Antibody Fv variants against ApaG

A lone tryptophan, set among tyrosines and arginines on the strands of the target, marks this binding site on ApaG from Chromohalobacter salexigens. All structures and binding effects described here come from computation, not from experiments.

Target sequence: MSELVEHIQVHVEPEYQAGESAPGDQRYVFSYTITVHNRSAHSIQLLARHWKITQSSGKVQEVRGKGVIGQQPLIGPGQQFRYTSRAVLDGPVGVMEGSYTCLDTTEQRAFEVPIAAFRLAGPNQVH

Starting Fv: VH: QVQLQESGAGLVKPSETLSLTCGVAGGSISDFFWSWIRQPPGKGLEWIGEIDDSGSTNYNPSLKSRVTISVDTSKSQFSLKLSSVTAADTAVYYCARSEYVGDLLIDFDYWGQGTLVTVSS VL: DIQMTQSPSILSASVGDRVTITCRASQSGFITVAWYQQKPGKAPTLVIYDDTRLQSGVPSRFSGTESGTEFTLTISSLQPDDFATYYCQQKNLGLKTFGQGTKLEIK

Structure prediction before any mutation:
Amino acid sequence: MSELVEHIQVHVEPEYQAGESAPGDQRYVFSYTITVHNRSAHSIQLLARHWKITQSSGKVQEVRGKGVIGQQPLIGPGQQFRYTSRAVLDGPVGVMEGSYTCLDTTEQRAFEVPIAAFRLAGPNQVH
Amino acid sequence: QVQLQESGAGLVKPSETLSLTCGVAGGSISDFFWSWIRQPPGKGLEWIGEIDDSGSTNYNPSLKSRVTISVDTSKSQFSLKLSSVTAADTAVYYCARSEYVGDLLIDFDYWGQGTLVTVSS
Amino acid sequence: DIQMTQSPSILSASVGDRVTITCRASQSGFITVAWYQQKPGKAPTLVIYDDTRLQSGVPSRFSGTESGTEFTLTISSLQPDDFATYYCQQKNLGLKTFGQGTKLEIK
């Protein structure tokens, strides 16, 4: 394995939040729980994120910023970091994708961790 | 619309335990995290601590040894216990909500109206 | 523990003035800041979150800035409704701290 990113696993668990949604007001709330698992021999620090949310209407939202949930976690070899955040859409279906900017603290080198697209869909929007 | 309401005894004797409950109406208690904040009369705000939907807590280090925050999801409530109180604990006590949207922290976007607790013999 | 030093303690100004309130963190590191407005006898209300982002419903004359350990709240043209006490609040490593407050008074 020649690249550090190949040893960083990102798992995403999205969930529609019916109790916080108001479809009559075009408000659709989703939670997403992310686990970043460092399977490498290096310590990494999660420095920044970039999210792109595309709705079925074609509307695109982008979010960039330092850290996640107010943190820049240091993730040691074999360790993981888990957090939950939310996305608010004005329609019942969307796709969310992005990347983390990480620092290899062993090599003092920044690298990007891509986050594969995942679907945000309300309860009647399967398949 | 989320509404927060503090309740509990307004008068507590020194050395006893201050106990407050925050009722959450008009929204879910899950998927958010909840704080207690206090303000002594005529003074500034002090964060006491927080609890998330998993039950994990963070406390202000200056109060940590005396603070317990808990959540009761069946009643849509969370609570504060502050042990061994003194006159210095006299304050208006607020409950507040926080959330993460797009991995951005939105702290204390909703507050209760506050309740005065006086510590006096 | 990160402490937030807010200045000034009291700010006297007139309607139409541009005012700036500053919070300074005691140490560098990853810090995010929010700003709150509080009127007498009322709970605080959120004005700015994540250093620079305007809360929904807050007038566009409010703005926030961040530079290292220094964070500001600016009101570009002061209105009568803006006379209140303002607090900054930081988050670092799960801990939250308020500044001492700035009372914004009519001159």
């Amino acid at each position: 394995m020649s690249e550090l990113v190949e040893h960083i696993q990102v798992h995403v668990e999205p969930e529609y939040q019916a109790g916080e949604s108001a479809p009559g007001d075009q408000r659709y709330v989703f939670s997403y729980t992310i686990t970043v698992h460092n399977r490498s021999a290096h310590s990494i620090q999660l420095l920044a994120r970039h999210w792109k949310i595309t709705q079925s209407s074609g509307k695109v939202q982008e979010v960039r910023g330092k850290g996640v949930i107010g943190q820049q976690p240091l993730i040691g070899p074999g360790q993981q970091f888990r957090y939950t955040s939310r996305a608010v859409l004005d329609g019942p279906v969307g796709v969310m994708e992005g990347s983390y900017t990480c620092l290899d603290t062993t090599e003092q080198r920044a690298f990007e961790v891509p986050i594969a697209a995942f679907r945000l869909a309300g309860p009647n929007q399967v398949h | 619309q989320v509404q927060l309401q503090e309740s509990g005894a307004g008068l507590v004797k020194p050395s006893e335990t201050l106990s407050l409950t925050c009722g959450v109406a008009g929204g879910s208690i899950s998927d958010f995290f909840w704080s207690w904040i206090r303000q002594p009369p005529g003074k500034g705000l002090e964060w006491i601590g927080e609890i998330d939907d998993s039950g994990s807590t963070n406390y202000n280090p200056s109060l940590k040894s005396r603070v317990t925050i808990s959540v009761d999801t069946s009643k849509s409530q969370f609570s504060l216990k502050l042990s061994s109180v003194t006159a210095a604990d006299t304050a208006v006590y607020y409950c507040a909500r926080s959330e993460y949207v797009g991995d951005l922290l939105i702290d204390f976007d909703y507050w209760g109206q506050g309740t005065l607790v006086t510590v006096s013999s | 523990d990160i402490q937030m030093t807010q200045s000034p303690s009291i700010l006297s100004a007139s309607v139409g003035d541009r005012v700036t309130i500053t919070c300074r963190a005691s140490q560098s590191g990853f810090i995010t800041v929010a700003w709150y407005q509080q009127k007498p006898g009322k709970a605080p209300t959120l004005v700015i979150y994540d250093d620079t982002r305007l809360q929904s419903g807050v007038p566009s004359r409010f703005s926030g800035t961040e530079s290292g350990t220094e964070f500001t709240l600016t009101i570009s043209s002061l209105q009568p409704d803006d006379f209140a006490t303002y607090y900054c609040q930081q988050k670092n490593l799960g801990l939250k701290t308020f500044g001492q407050g700035t009372k914004l008074e009519i001159k």

Numbering is sequential along each chain. Binder residues carry VH or VL, and other numbered residues belong to ApaG. Each round mutates the parent, the best design up to that point.

Round 1 puts threonine in place of VH Tyr100, in CDR-H3, and is predicted to boost binding greatly. The tyrosine rests against Ile69 and Ser85, with backbone hydrogen bonds to Ser85 and Arg86. Threonine keeps that packing and hydrogen-bonds to the Thr84 backbone. Nearby, VH Leu105 gains contact with Ile69 while VH Leu104 eases off Arg49. A short hydroxyl side chain probably fits this strand better than a large ring. The variant becomes the parent.

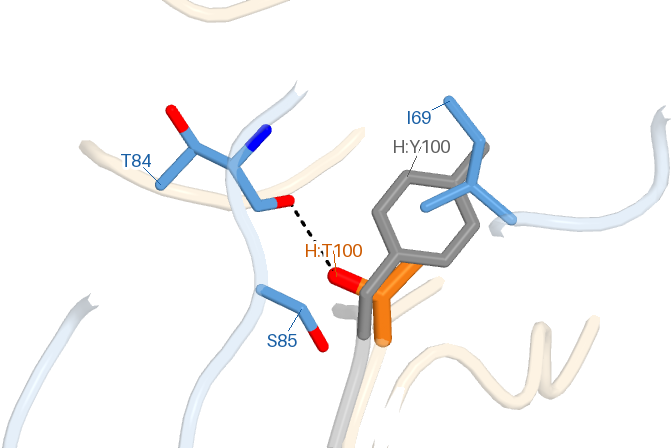
Threonine (orange) in place of VH Tyr100 (gray), with target residues Ile69, Thr84 and Ser85 in blue. Dashes in these pictures mark polar contacts in a single prediction; the text counts only contacts that most of the models share.

Round 2 combines asparagine in place of VH Asp31, glycine in place of VH Asp103 and asparagine in place of VL Leu93. The set is predicted to be neutral, and the parent stays. VH Asp103 hydrogen-bonds to Tyr32, Trp51 and Tyr83 in a pocket also lined by Arg49 and Val68. Glycine gives up those side-chain contacts but keeps backbone bonds to Tyr32, Ile69 and Ser85. VH Asn31 adds a bond to Gln17, and VL Asn93 only grazes the loop from Gly70 to Gln72.

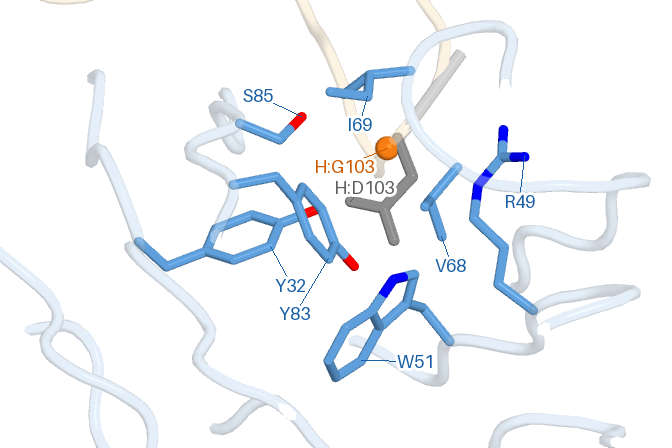
Glycine in place of VH Asp103, among target residues including Tyr32, Trp51 and Tyr83.

Round 3, with aspartate in place of VH Glu99, ranks level with the parent and is not kept. Either acid forms a salt bridge with Arg86, suggesting that charge matters more than length here. An added bridge from VH Arg97 to Glu20 brings no evident gain.

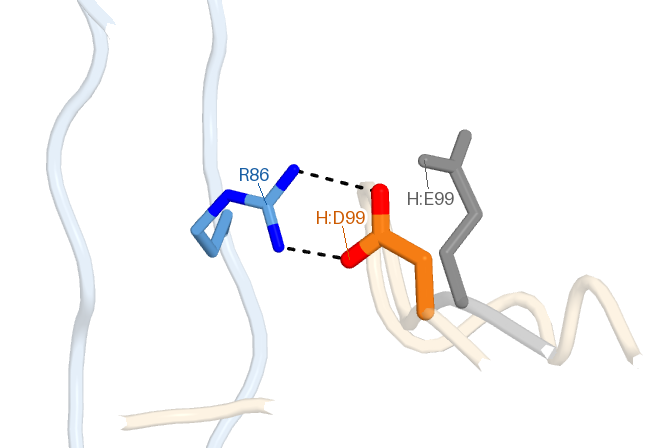
Aspartate in place of VH Glu99, beside target Arg86.

Round 4 tries tyrosine in place of VH Asp103, which is predicted to be strongly deleterious. The aspartate's well-defined pocket contacts give way to a complex that cannot be modelled reliably. The ring may simply be too large for the space.

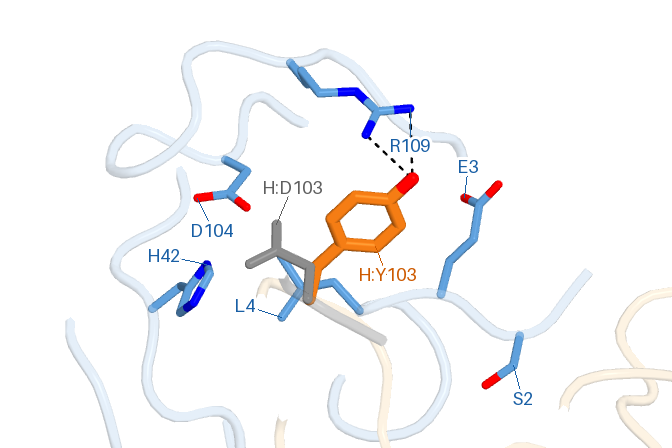
Tyrosine in place of VH Asp103, with the parent laid onto the new pose near target Ser2, Glu3, Leu4 and His42.

Round 5 has isoleucine in place of VH Asp103 and ranks far lower than the parent. The Fv's placement is again uncertain, so no new contacts can be trusted. A branched hydrocarbon plausibly fits poorly among the polar groups that the aspartate engages.

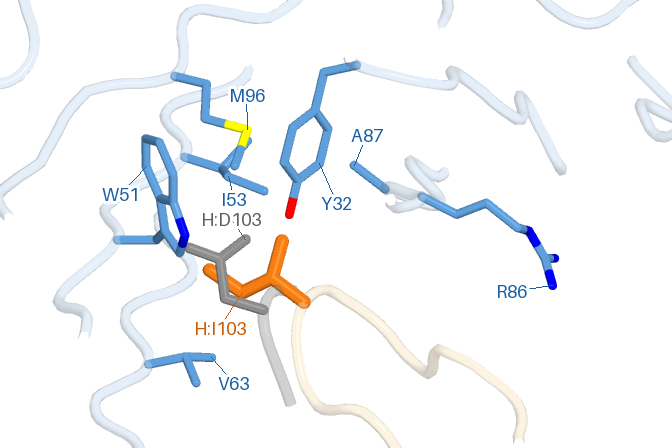
Isoleucine in place of VH Asp103, with the parent overlaid on the new pose near target Tyr32, Trp51, Ile53 and Val63.

Round 6 brings glutamine in place of VH Val101, alanine in place of VH Gly102 and histidine in place of VL Phe30. This variant is much less likely to bind, by the model. In the parent, the valine brushes Ser85 and Arg86, the glycine backbone bonds to Arg49, Ser85 and Arg86, and the phenylalanine lies on Lys66 and Gly70 to Gln72. No dependable pose emerges afterward. Crowding at the glycine is one possibility, but the three effects cannot be separated.

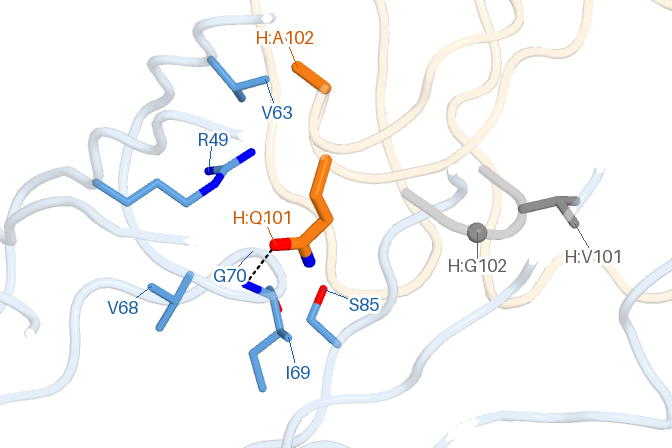
Glutamine and alanine in place of VH Val101 and VH Gly102, with the parent overlaid on the new pose near target Arg49, Ile69 and Ser85.

Round 7 sets tryptophan in place of VH Leu104 and ranks far higher. Leucine scarcely reaches Arg49, whereas the indole spreads across Arg49, Val63, Arg64 and Gly65. The VH Asp103 backbone also gains a bond to Arg49. Fuller coverage of this patch likely explains the gain, and the variant becomes the parent.

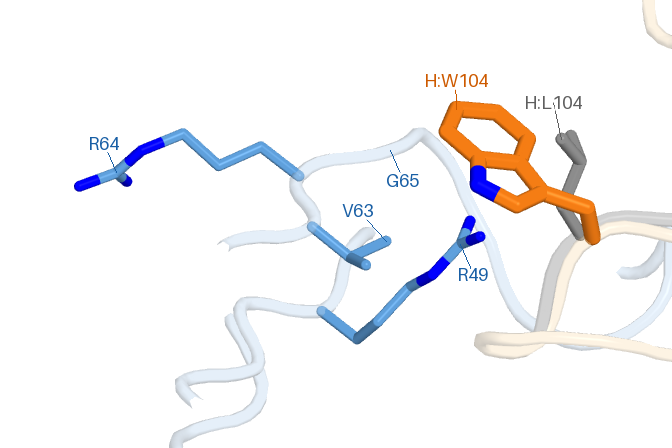
Tryptophan in place of VH Leu104, with target Arg49, Val63, Arg64 and Gly65.

Round 8 introduces threonine in place of VH Trp104 and asparagine in place of both VL Lys91 and VL Leu93. Together they are predicted to be beneficial. Threonine trades the indole's broad packing for a hydrogen bond to Arg49. In CDR-L3, the bond from VL position 91 moves from the backbone of Ile69 to that of Gly70. VL Asn93 bonds to the backbones of Gly70 and Gln72, where leucine has no lasting contact. Small polar side chains seem to suit this exposed loop, though no single mutation can take the credit. All three are carried forward.

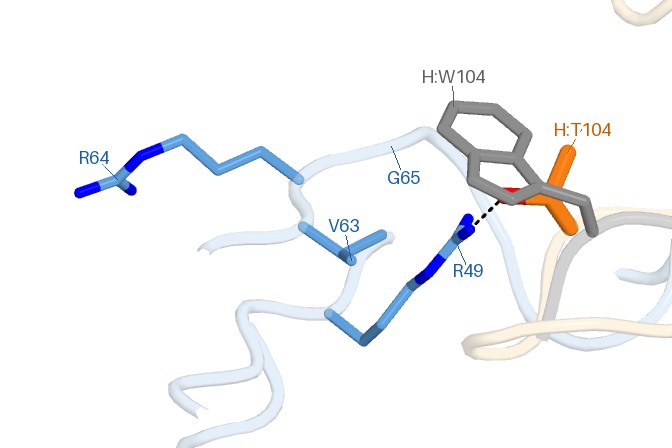
Threonine in place of VH Trp104, with target Arg49, Val63, Arg64 and Gly65.

Round 9 tests glycine in place of VH Asp103 alone. Predicted binding is essentially unchanged, and the aspartate stays. The side-chain bonds to Tyr32, Trp51 and Tyr83 vanish, while the backbone bonds to Tyr32, Ile69 and Ser85 persist. This suggests that seating the backbone matters more than filling the pocket, and that tyrosine and isoleucine obstruct that seating.

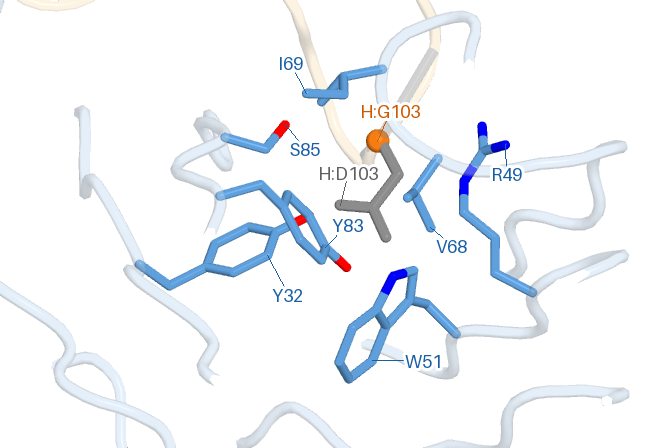
Glycine in place of VH Asp103, with target residues including Tyr32, Trp51, Ile69 and Ser85.

Round 10 uses isoleucine in place of both VL Phe30 and VL Thr32, plus serine in place of VL Asp51. It ranks about even with the parent, which is retained. The ring's packing along the target loop and the aspartate's salt bridge to Lys66 are lost, and VL Ile32 only skims Gly70. New contacts from VL Ile31 to Gly70, and from VH Asp31 to Gln17 and Arg86, may compensate.

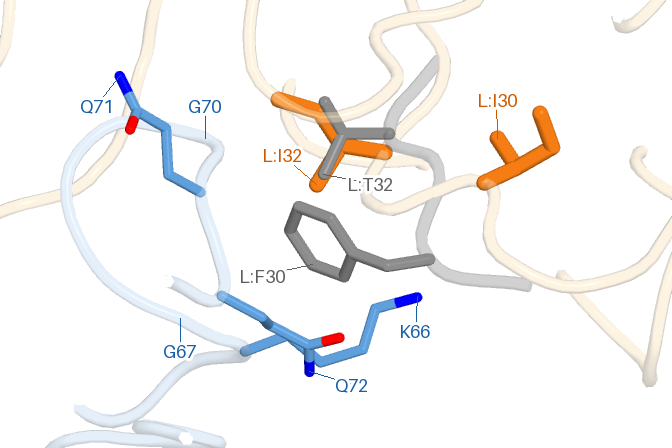
Isoleucine in place of VL Phe30 and VL Thr32, beside target Lys66, Gly67 and Gly70 to Gln72.

Round 11 puts asparagine in place of VH Asp31, tyrosine in place of VH Phe33 and aspartate in place of VH Glu99. The combination is predicted to diminish binding. Asparagine keeps contact with Thr84 and adds bonds to Gln17 and Ser31. Tyrosine swaps a light touch on Ile69 for a bond to the Thr84 backbone, and the Arg86 salt bridge survives. These contacts do not explain the drop, but losses elsewhere might: VH Asp103 no longer packs against Tyr32, VL Phe30 leaves Gly67, and VL Ile31 loses its backbone bond to Lys66.

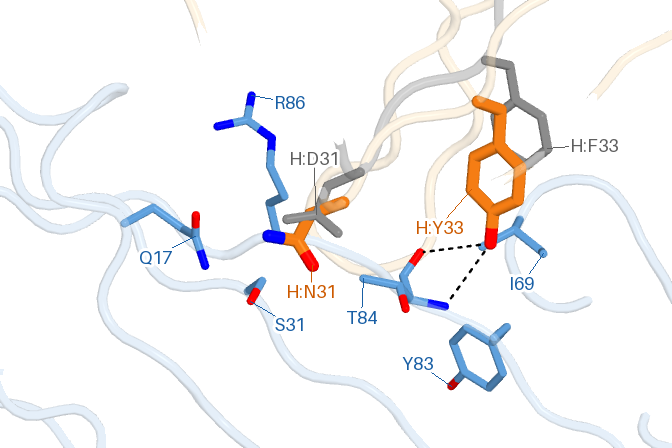
Asparagine and tyrosine in place of VH Asp31 and VH Phe33, near target Gln17, Ser31, Ile69 and Thr84.

Round 12, with valine in place of VH Asp103, is predicted to diminish binding sharply. No trustworthy pose replaces the aspartate's pocket network. Because valine is fairly small, branching next to the backbone or nonpolar character may be as troublesome here as bulk.

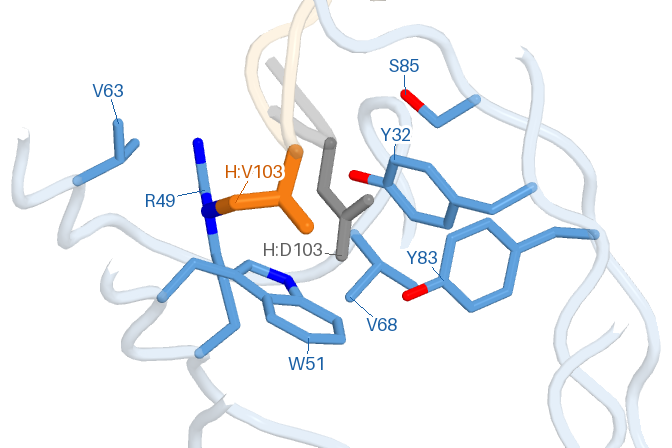
Valine in place of VH Asp103, with target residues including Tyr32, Arg49, Trp51 and Tyr83.

Round 13 tries threonine in place of VL Asn93. It is predicted to be neutral and is not adopted. The bonds to Gly70 and Gln72 shrink to a faint contact with Gly70, so they appear dispensable.

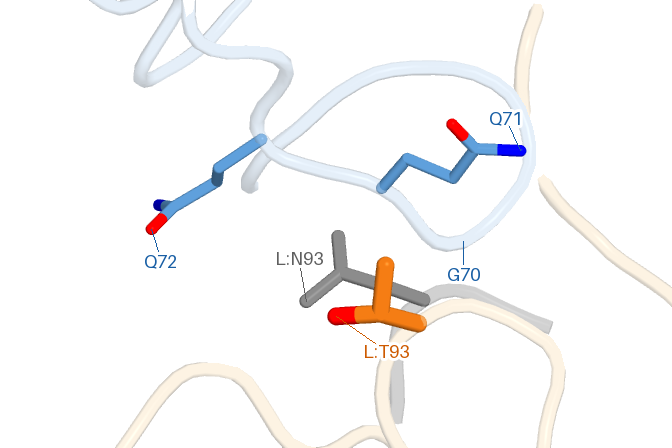
Threonine in place of VL Asn93, beside target Gly70, Gln71 and Gln72.

Round 14 has leucine in place of VH Phe33, and the model finds this variant less likely to bind. Phenylalanine only brushes Ile69, and leucine makes no stable target contact. Elsewhere, VH Asp31 gains bonds to Gln17 and Ser31 but nears the like-charged Glu15. VH Asp103 loses its Tyr32 packing, and VL Ile31 and VL Asp51 lose their links to Lys66. Two of these losses also occur in round 11, so the ring may help position the binding loops.

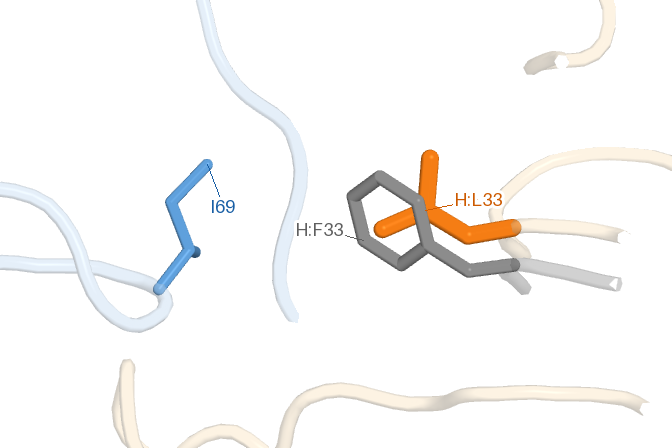
Leucine in place of VH Phe33, near target Ile69.

The best design overall is the round 8 variant, with VH Thr100, VH Thr104, VL Asn91 and VL Asn93. It ranks far higher than the start, and its interface is predicted with confidence.

Final Fv: VH: QVQLQESGAGLVKPSETLSLTCGVAGGSISDFFWSWIRQPPGKGLEWIGEIDDSGSTNYNPSLKSRVTISVDTSKSQFSLKLSSVTAADTAVYYCARSETVGDTLIDFDYWGQGTLVTVSS VL: DIQMTQSPSILSASVGDRVTITCRASQSGFITVAWYQQKPGKAPTLVIYDDTRLQSGVPSRFSGTESGTEFTLTISSLQPDDFATYYCQQNNNGLKTFGQGTKLEIK

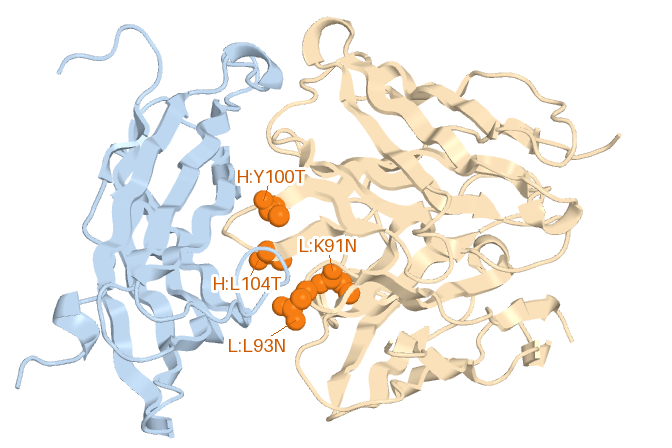
The whole final complex, with ApaG pale blue, the Fv pale orange and side chains that differ from the start as orange spheres.

Against ApaG, the predictions favor an interface carried by CDR-H3: an acid at VH 99 for Arg86, threonine rather than tyrosine at VH 100 beside Thr84 and Ser85, and aspartate or glycine at VH 103 by Trp51. VH 104 does best when it engages Arg49, either as tryptophan or as threonine accompanied by the two CDR-L3 asparagines. The VL contacts along Lys66 to Gln72 appear more tolerant of change. The predictions disfavor tyrosine, isoleucine or valine at VH 103 and leucine in place of VH Phe33. Keeping VH Gly102 also looks prudent, although its mutation is seen only alongside others.